Designing a minibinder against the sulfurtransferase TusA

The target was the bacterial sulfurtransferase TusA: MKIDQTIDIEKEHRSMKIDQTIDCIGVFCPMPIIKTKLALDVMKSGEVLEILADDAGFEKDLPAWCSSSGEKFIEIKKEGSTIKGYVMKK

The starting design was an 89-residue minibinder: SPFKFYVLKKKEDKKLAFYAFNMAVRRYAPKLQKRADRLLEAGYDFIENGSEEGKREALRLIEELMEKVRDSPRLMNALEFNKYIAEQN

The site centred on a hydrophobic patch formed by the target's Pro30, Met31, Ile33 and Ile34, beside its loop residues Phe28 and Cys29. Charged target residues bordered the patch, Lys37 and Asp41 in one group and Asp55, Lys60 and Asp61 in another. The binder met this surface with its N-terminal loop and its first and fourth helices. All structures and binding effects described here were computed, not measured.

The first candidate, R74Y in the fourth helix, was predicted to hurt binding. Arg74 had formed a salt bridge with the target's Asp55. Tyrosine lay against target residues Cys29, Asp55 and Gly57 and hydrogen-bonded to Asp61, but these contacts apparently could not replace the charge pair.

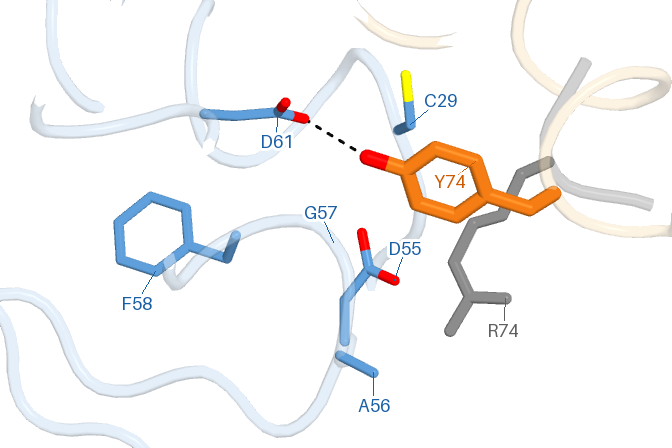
R74Y near the target's Cys29, Asp55, Gly57 and Asp61, with the old side chain gray, the new one orange and target residues blue. Each close-up shows one of several predicted models, with close polar atoms joined by dashes; only those that persist from model to model count as bonds in the text.

The L8F candidate, changed in the N-terminal loop, was expected to bind less tightly than the starting design. Leu8 had only grazed the target's Ile34 and Leu38. Phenylalanine settled against Ile34, but the binder's Glu12 lost its salt bridge to target Lys37, which may have outweighed the added packing.

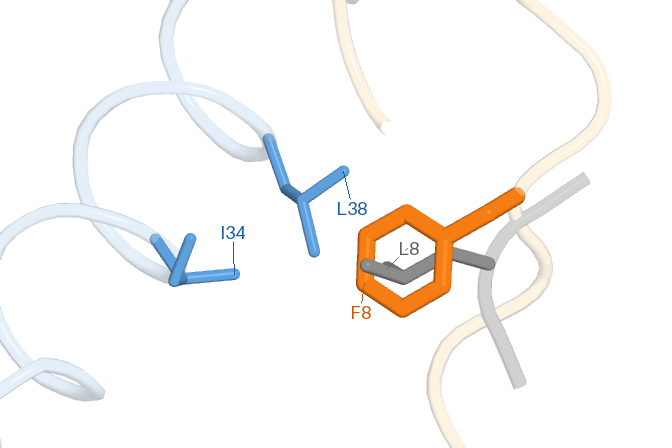
L8F beside the target's Ile34 and Leu38.

A20L, in the first helix, gave a predicted gain in affinity. Alanine had reached only the target's Pro30, whereas leucine also reached Ile33 and Ile34. The larger nonpolar side chain probably covered the hydrophobic patch more fully. This candidate became the current lead.

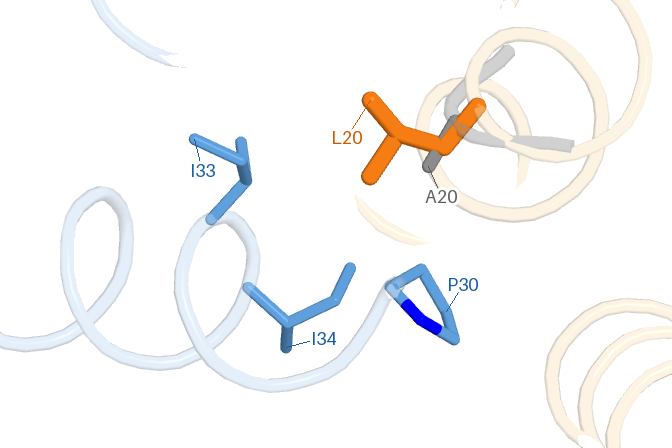
A20L with the target's Pro30, Ile33 and Ile34.

Binding was next modelled for D13N, in the first helix, and came out weaker. Asp13 had formed a salt bridge with target Lys37 while lying near the like-charged target Asp41. Neutral asparagine removed that repulsion and hydrogen-bonded to Lys37, so the salt bridge seemed to be worth more than both benefits. The binder's Tyr6 also lost its hold on target Met31 and Lys35.

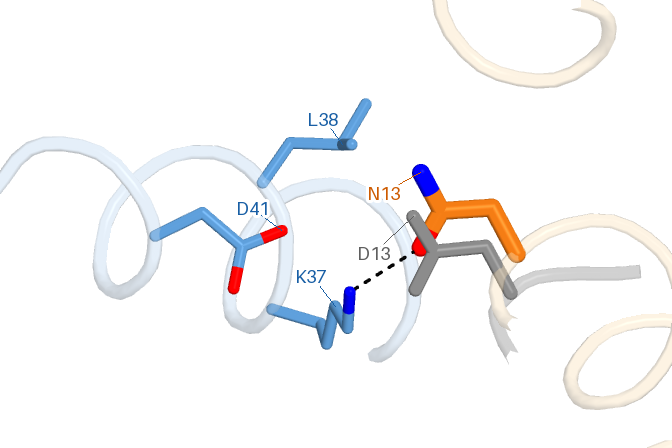
D13N near the target's Lys37, Leu38 and Asp41.

At the same position, D13P was predicted to bind far less tightly than the current lead. No reliable bound arrangement emerged, so new contacts could not be read. Proline lacks both the charge to pair with target Lys37 and the backbone hydrogen that a helix uses, and either deficit could have contributed.

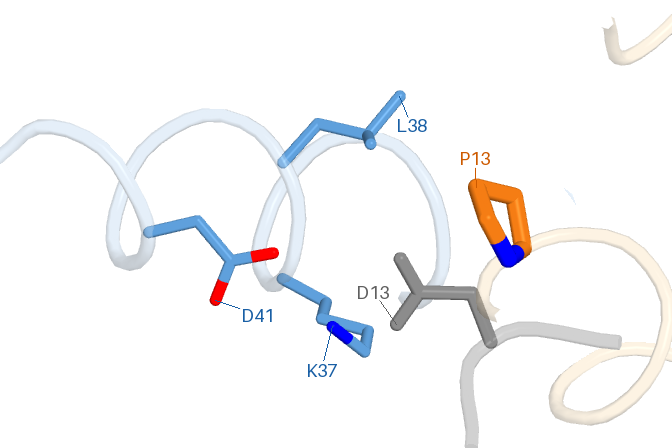
D13P with the target's Lys37, Leu38 and Asp41.

Candidate L20P brought a large computed loss in affinity. Leucine had covered the target's Pro30, Ile33 and Ile34, but with proline the binder could not be placed with any certainty. Proline probably distorted the first helix just where it crossed the patch.

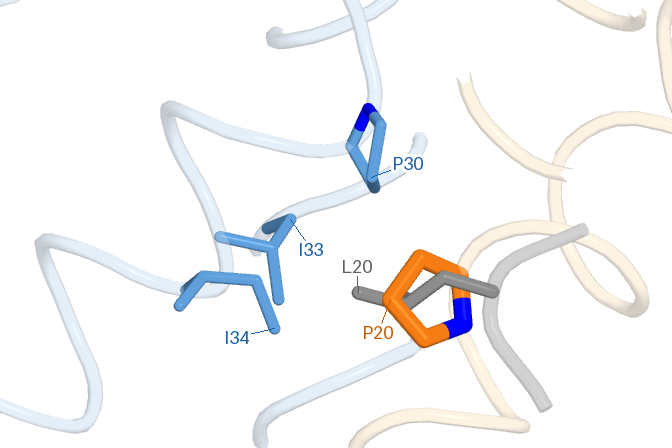
L20P beside the target's Pro30, Ile33 and Ile34.

R74K, in the fourth helix, neither helped nor hurt predicted binding. Like arginine, lysine rested on target Cys29 and formed a salt bridge with target Asp55. Together with the tyrosine result, this suggested that positive charge mattered more here than exact shape. The current lead kept Arg74.

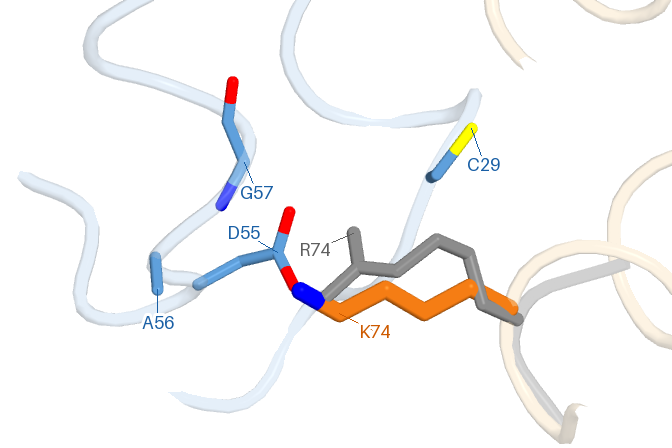
R74K near the target's Cys29 and Asp55.

The L20V candidate was expected to bind about as tightly as the current lead. Valine kept contact with the target's Pro30 and Ile33 but fell short of Ile34, while the binder's Arg27 and Ala78 picked up contacts elsewhere. A somewhat smaller branched hydrophobic residue thus seemed adequate, although Leu20 stayed.

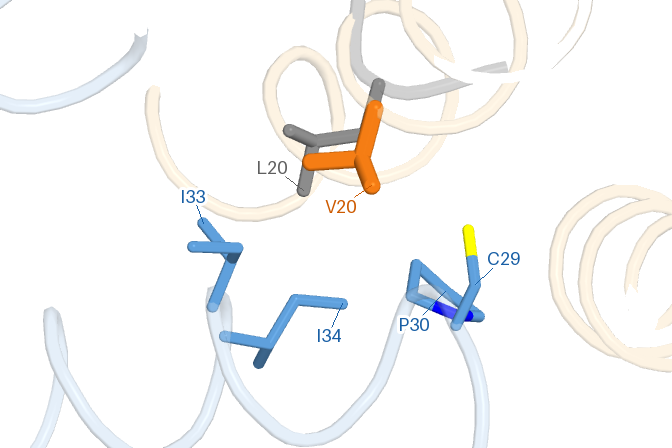
L20V with the target's Pro30, Ile33 and Ile34.

For N77L, in the fourth helix, the prediction was a loss in affinity. Asn77 had hydrogen-bonded to the backbone of target Cys29. Leucine, whose side chain cannot do so, leaned on target Phe28 instead, apparently a poor exchange.

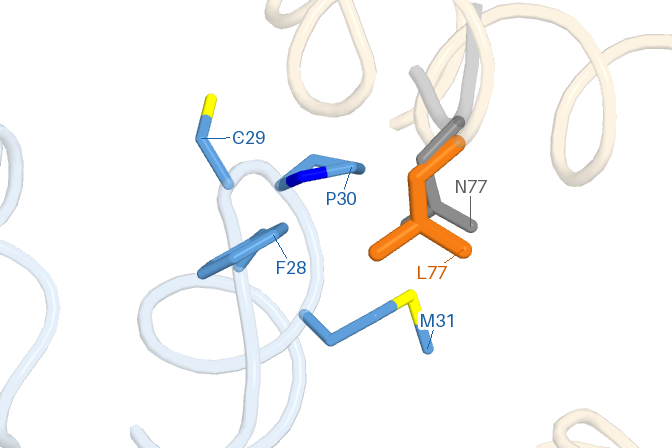
N77L beside the target's Phe28, Cys29, Pro30 and Met31.

E41K, in the binder's second helix, helped binding in the calculations. Neither side chain made lasting contact with the target, so direct contacts did not explain the gain. Elsewhere, binder Tyr19 gained a hydrogen bond to target Ser68 and binder Arg27 came to rest on target Lys60, so the charge reversal may have acted indirectly. The current lead became A20L+E41K.

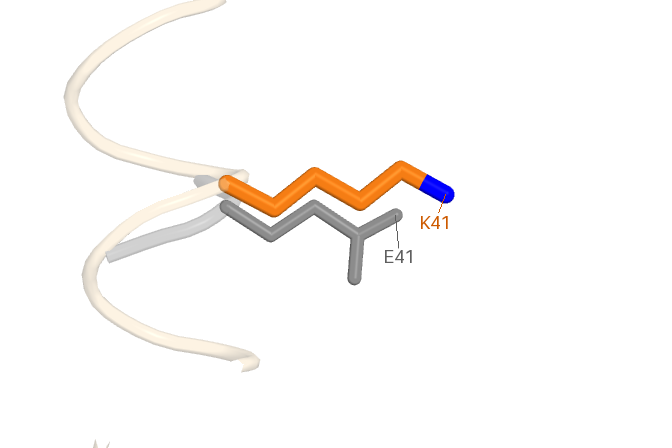
E41K on the binder, with no target residue near enough to be drawn.

R27K, in the first helix, was predicted to bind less tightly than the current lead. Arg27 had lain against target Lys60 and formed a salt bridge with target Asp61, whereas lysine only brushed those residues and Gly57. Unlike at binder position 74, charge was not enough, perhaps because this pairing needed arginine's longer reach and broader charged group.

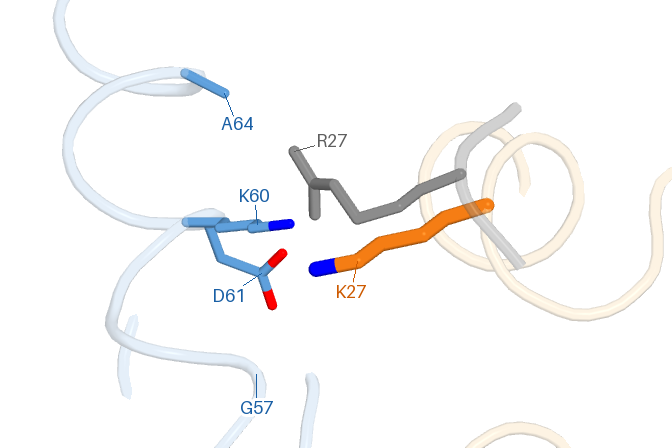
R27K near the target's Gly57, Lys60 and Asp61.

Candidate L20D showed a large loss in modelled affinity. Leucine's packing on the target's Pro30, Ile33 and Ile34 gave way to a complex too uncertain to interpret. The likely cause was the cost of stripping water from a charged group and burying it among nonpolar side chains.

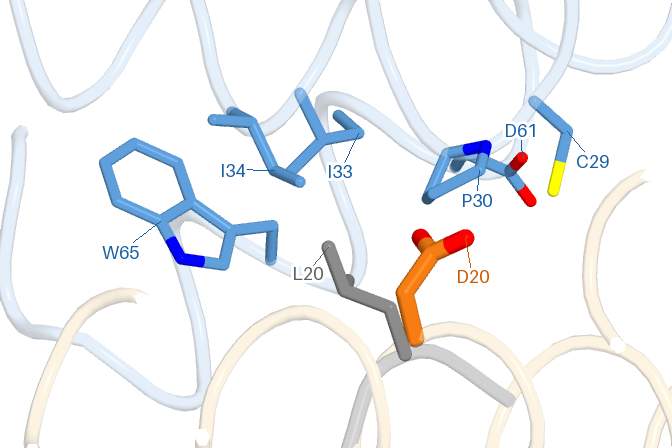
L20D with the target's Pro30, Ile33, Ile34, Asp61 and Trp65.

D13N was evaluated again, now on A20L+E41K, and hurt predicted binding. The salt bridge to target Lys37 once more became a hydrogen bond. Binder Val7 gained packing on the target's Met31, Ile34 and Leu38 as binder Tyr6 lost its own contacts, but this shift evidently did not make up for the missing charge.

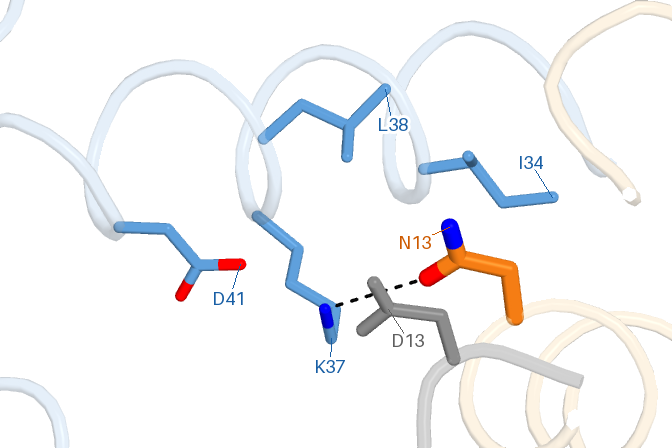
D13N beside the target's Ile34, Lys37, Leu38 and Asp41.

With K10R in the N-terminal loop, the binder was expected to hold the target less tightly than the current lead. Arginine, like lysine, paired with target Asp41 and sat near the positive target Lys37, so its own contacts offered no explanation. The cost may have arisen elsewhere, since binder Glu12 no longer rested on target Lys37 and binder Tyr19 lost its bond to target Ser68.

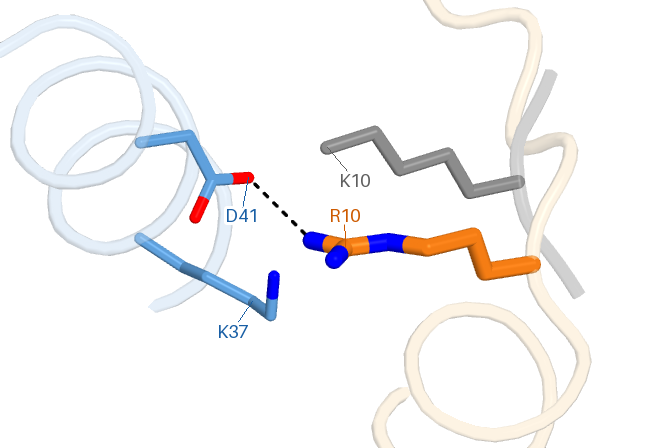
K10R near the target's Lys37 and Asp41.

F81Q, in the fourth helix, produced a computed gain in affinity. Phenylalanine had touched the target's Pro30, Met31 and Ile34, and glutamine kept only Met31. However, the binder's Phe3, Tyr6 and Ala24 now met the target's Phe28, Ile34 and Pro30, respectively. Removing the bulky ring may have let the binder settle better overall, even though some contacts disappeared, including the bond from binder Asn77 to target Cys29. The change was carried forward.

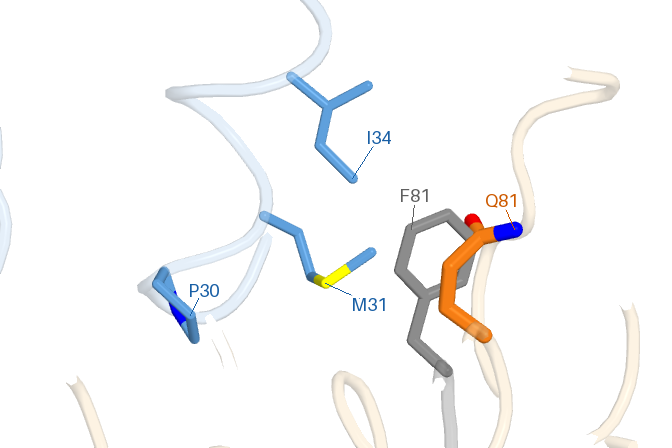
F81Q with the target's Pro30, Met31 and Ile34.

D13E, in the first helix, was predicted to hurt binding severely. Glutamate kept the negative charge but lost the salt bridge to target Lys37, lying against target Leu38 while still close to target Asp41. The binder's Lys10 also lost its pairing with Asp41. One extra methylene group apparently upset the local charge network.

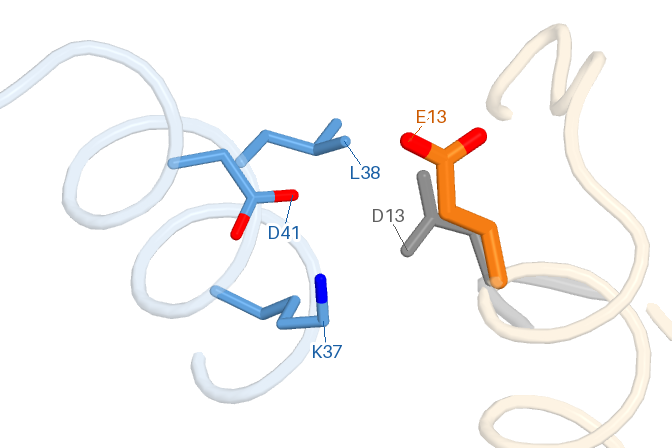
D13E beside the target's Lys37, Leu38 and Asp41.

The best design overall was A20L+E41K+F81Q, predicted to bind far better than the start: SPFKFYVLKKKEDKKLAFYLFNMAVRRYAPKLQKRADRLLKAGYDFIENGSEEGKREALRLIEELMEKVRDSPRLMNALEQNKYIAEQN

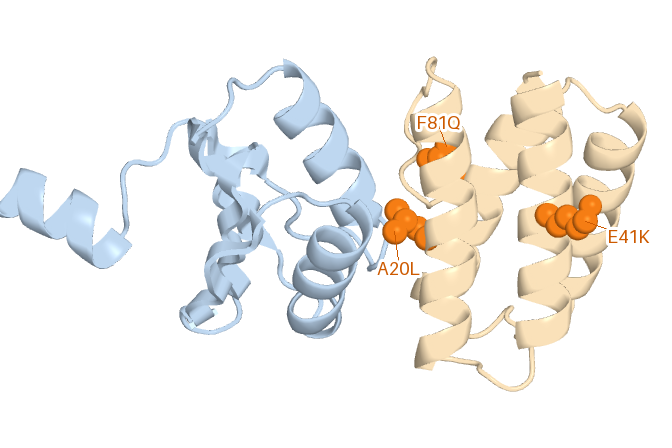
The final complex, with the target pale blue, the binder pale orange and the side chains changed by A20L+E41K+F81Q as orange spheres.

For this target, the predictions favored a hydrophobic centre bordered by closely fitted charge pairs. Binder position 20 did best with leucine or valine over the target's Pro30 and Ile33. Around it, the preferred binder residues were aspartate at 13 for target Lys37, lysine at 10 for target Asp41, arginine at 27 for target Asp61, and arginine or lysine at 74 for target Asp55. Glutamine at binder position 81 and lysine at 41 were also favored, probably through effects elsewhere in the interface.

The predictions argued most strongly against proline at binder positions 13 and 20, aspartate on the hydrophobic patch, and glutamate at 13. They also disfavored phenylalanine at 8 and trading polar contacts for packing at 74 or 77. Even changes that preserved charge lowered predicted binding at 10, 13 and 27, so the length and shape of a charged side chain appeared to matter along with its sign.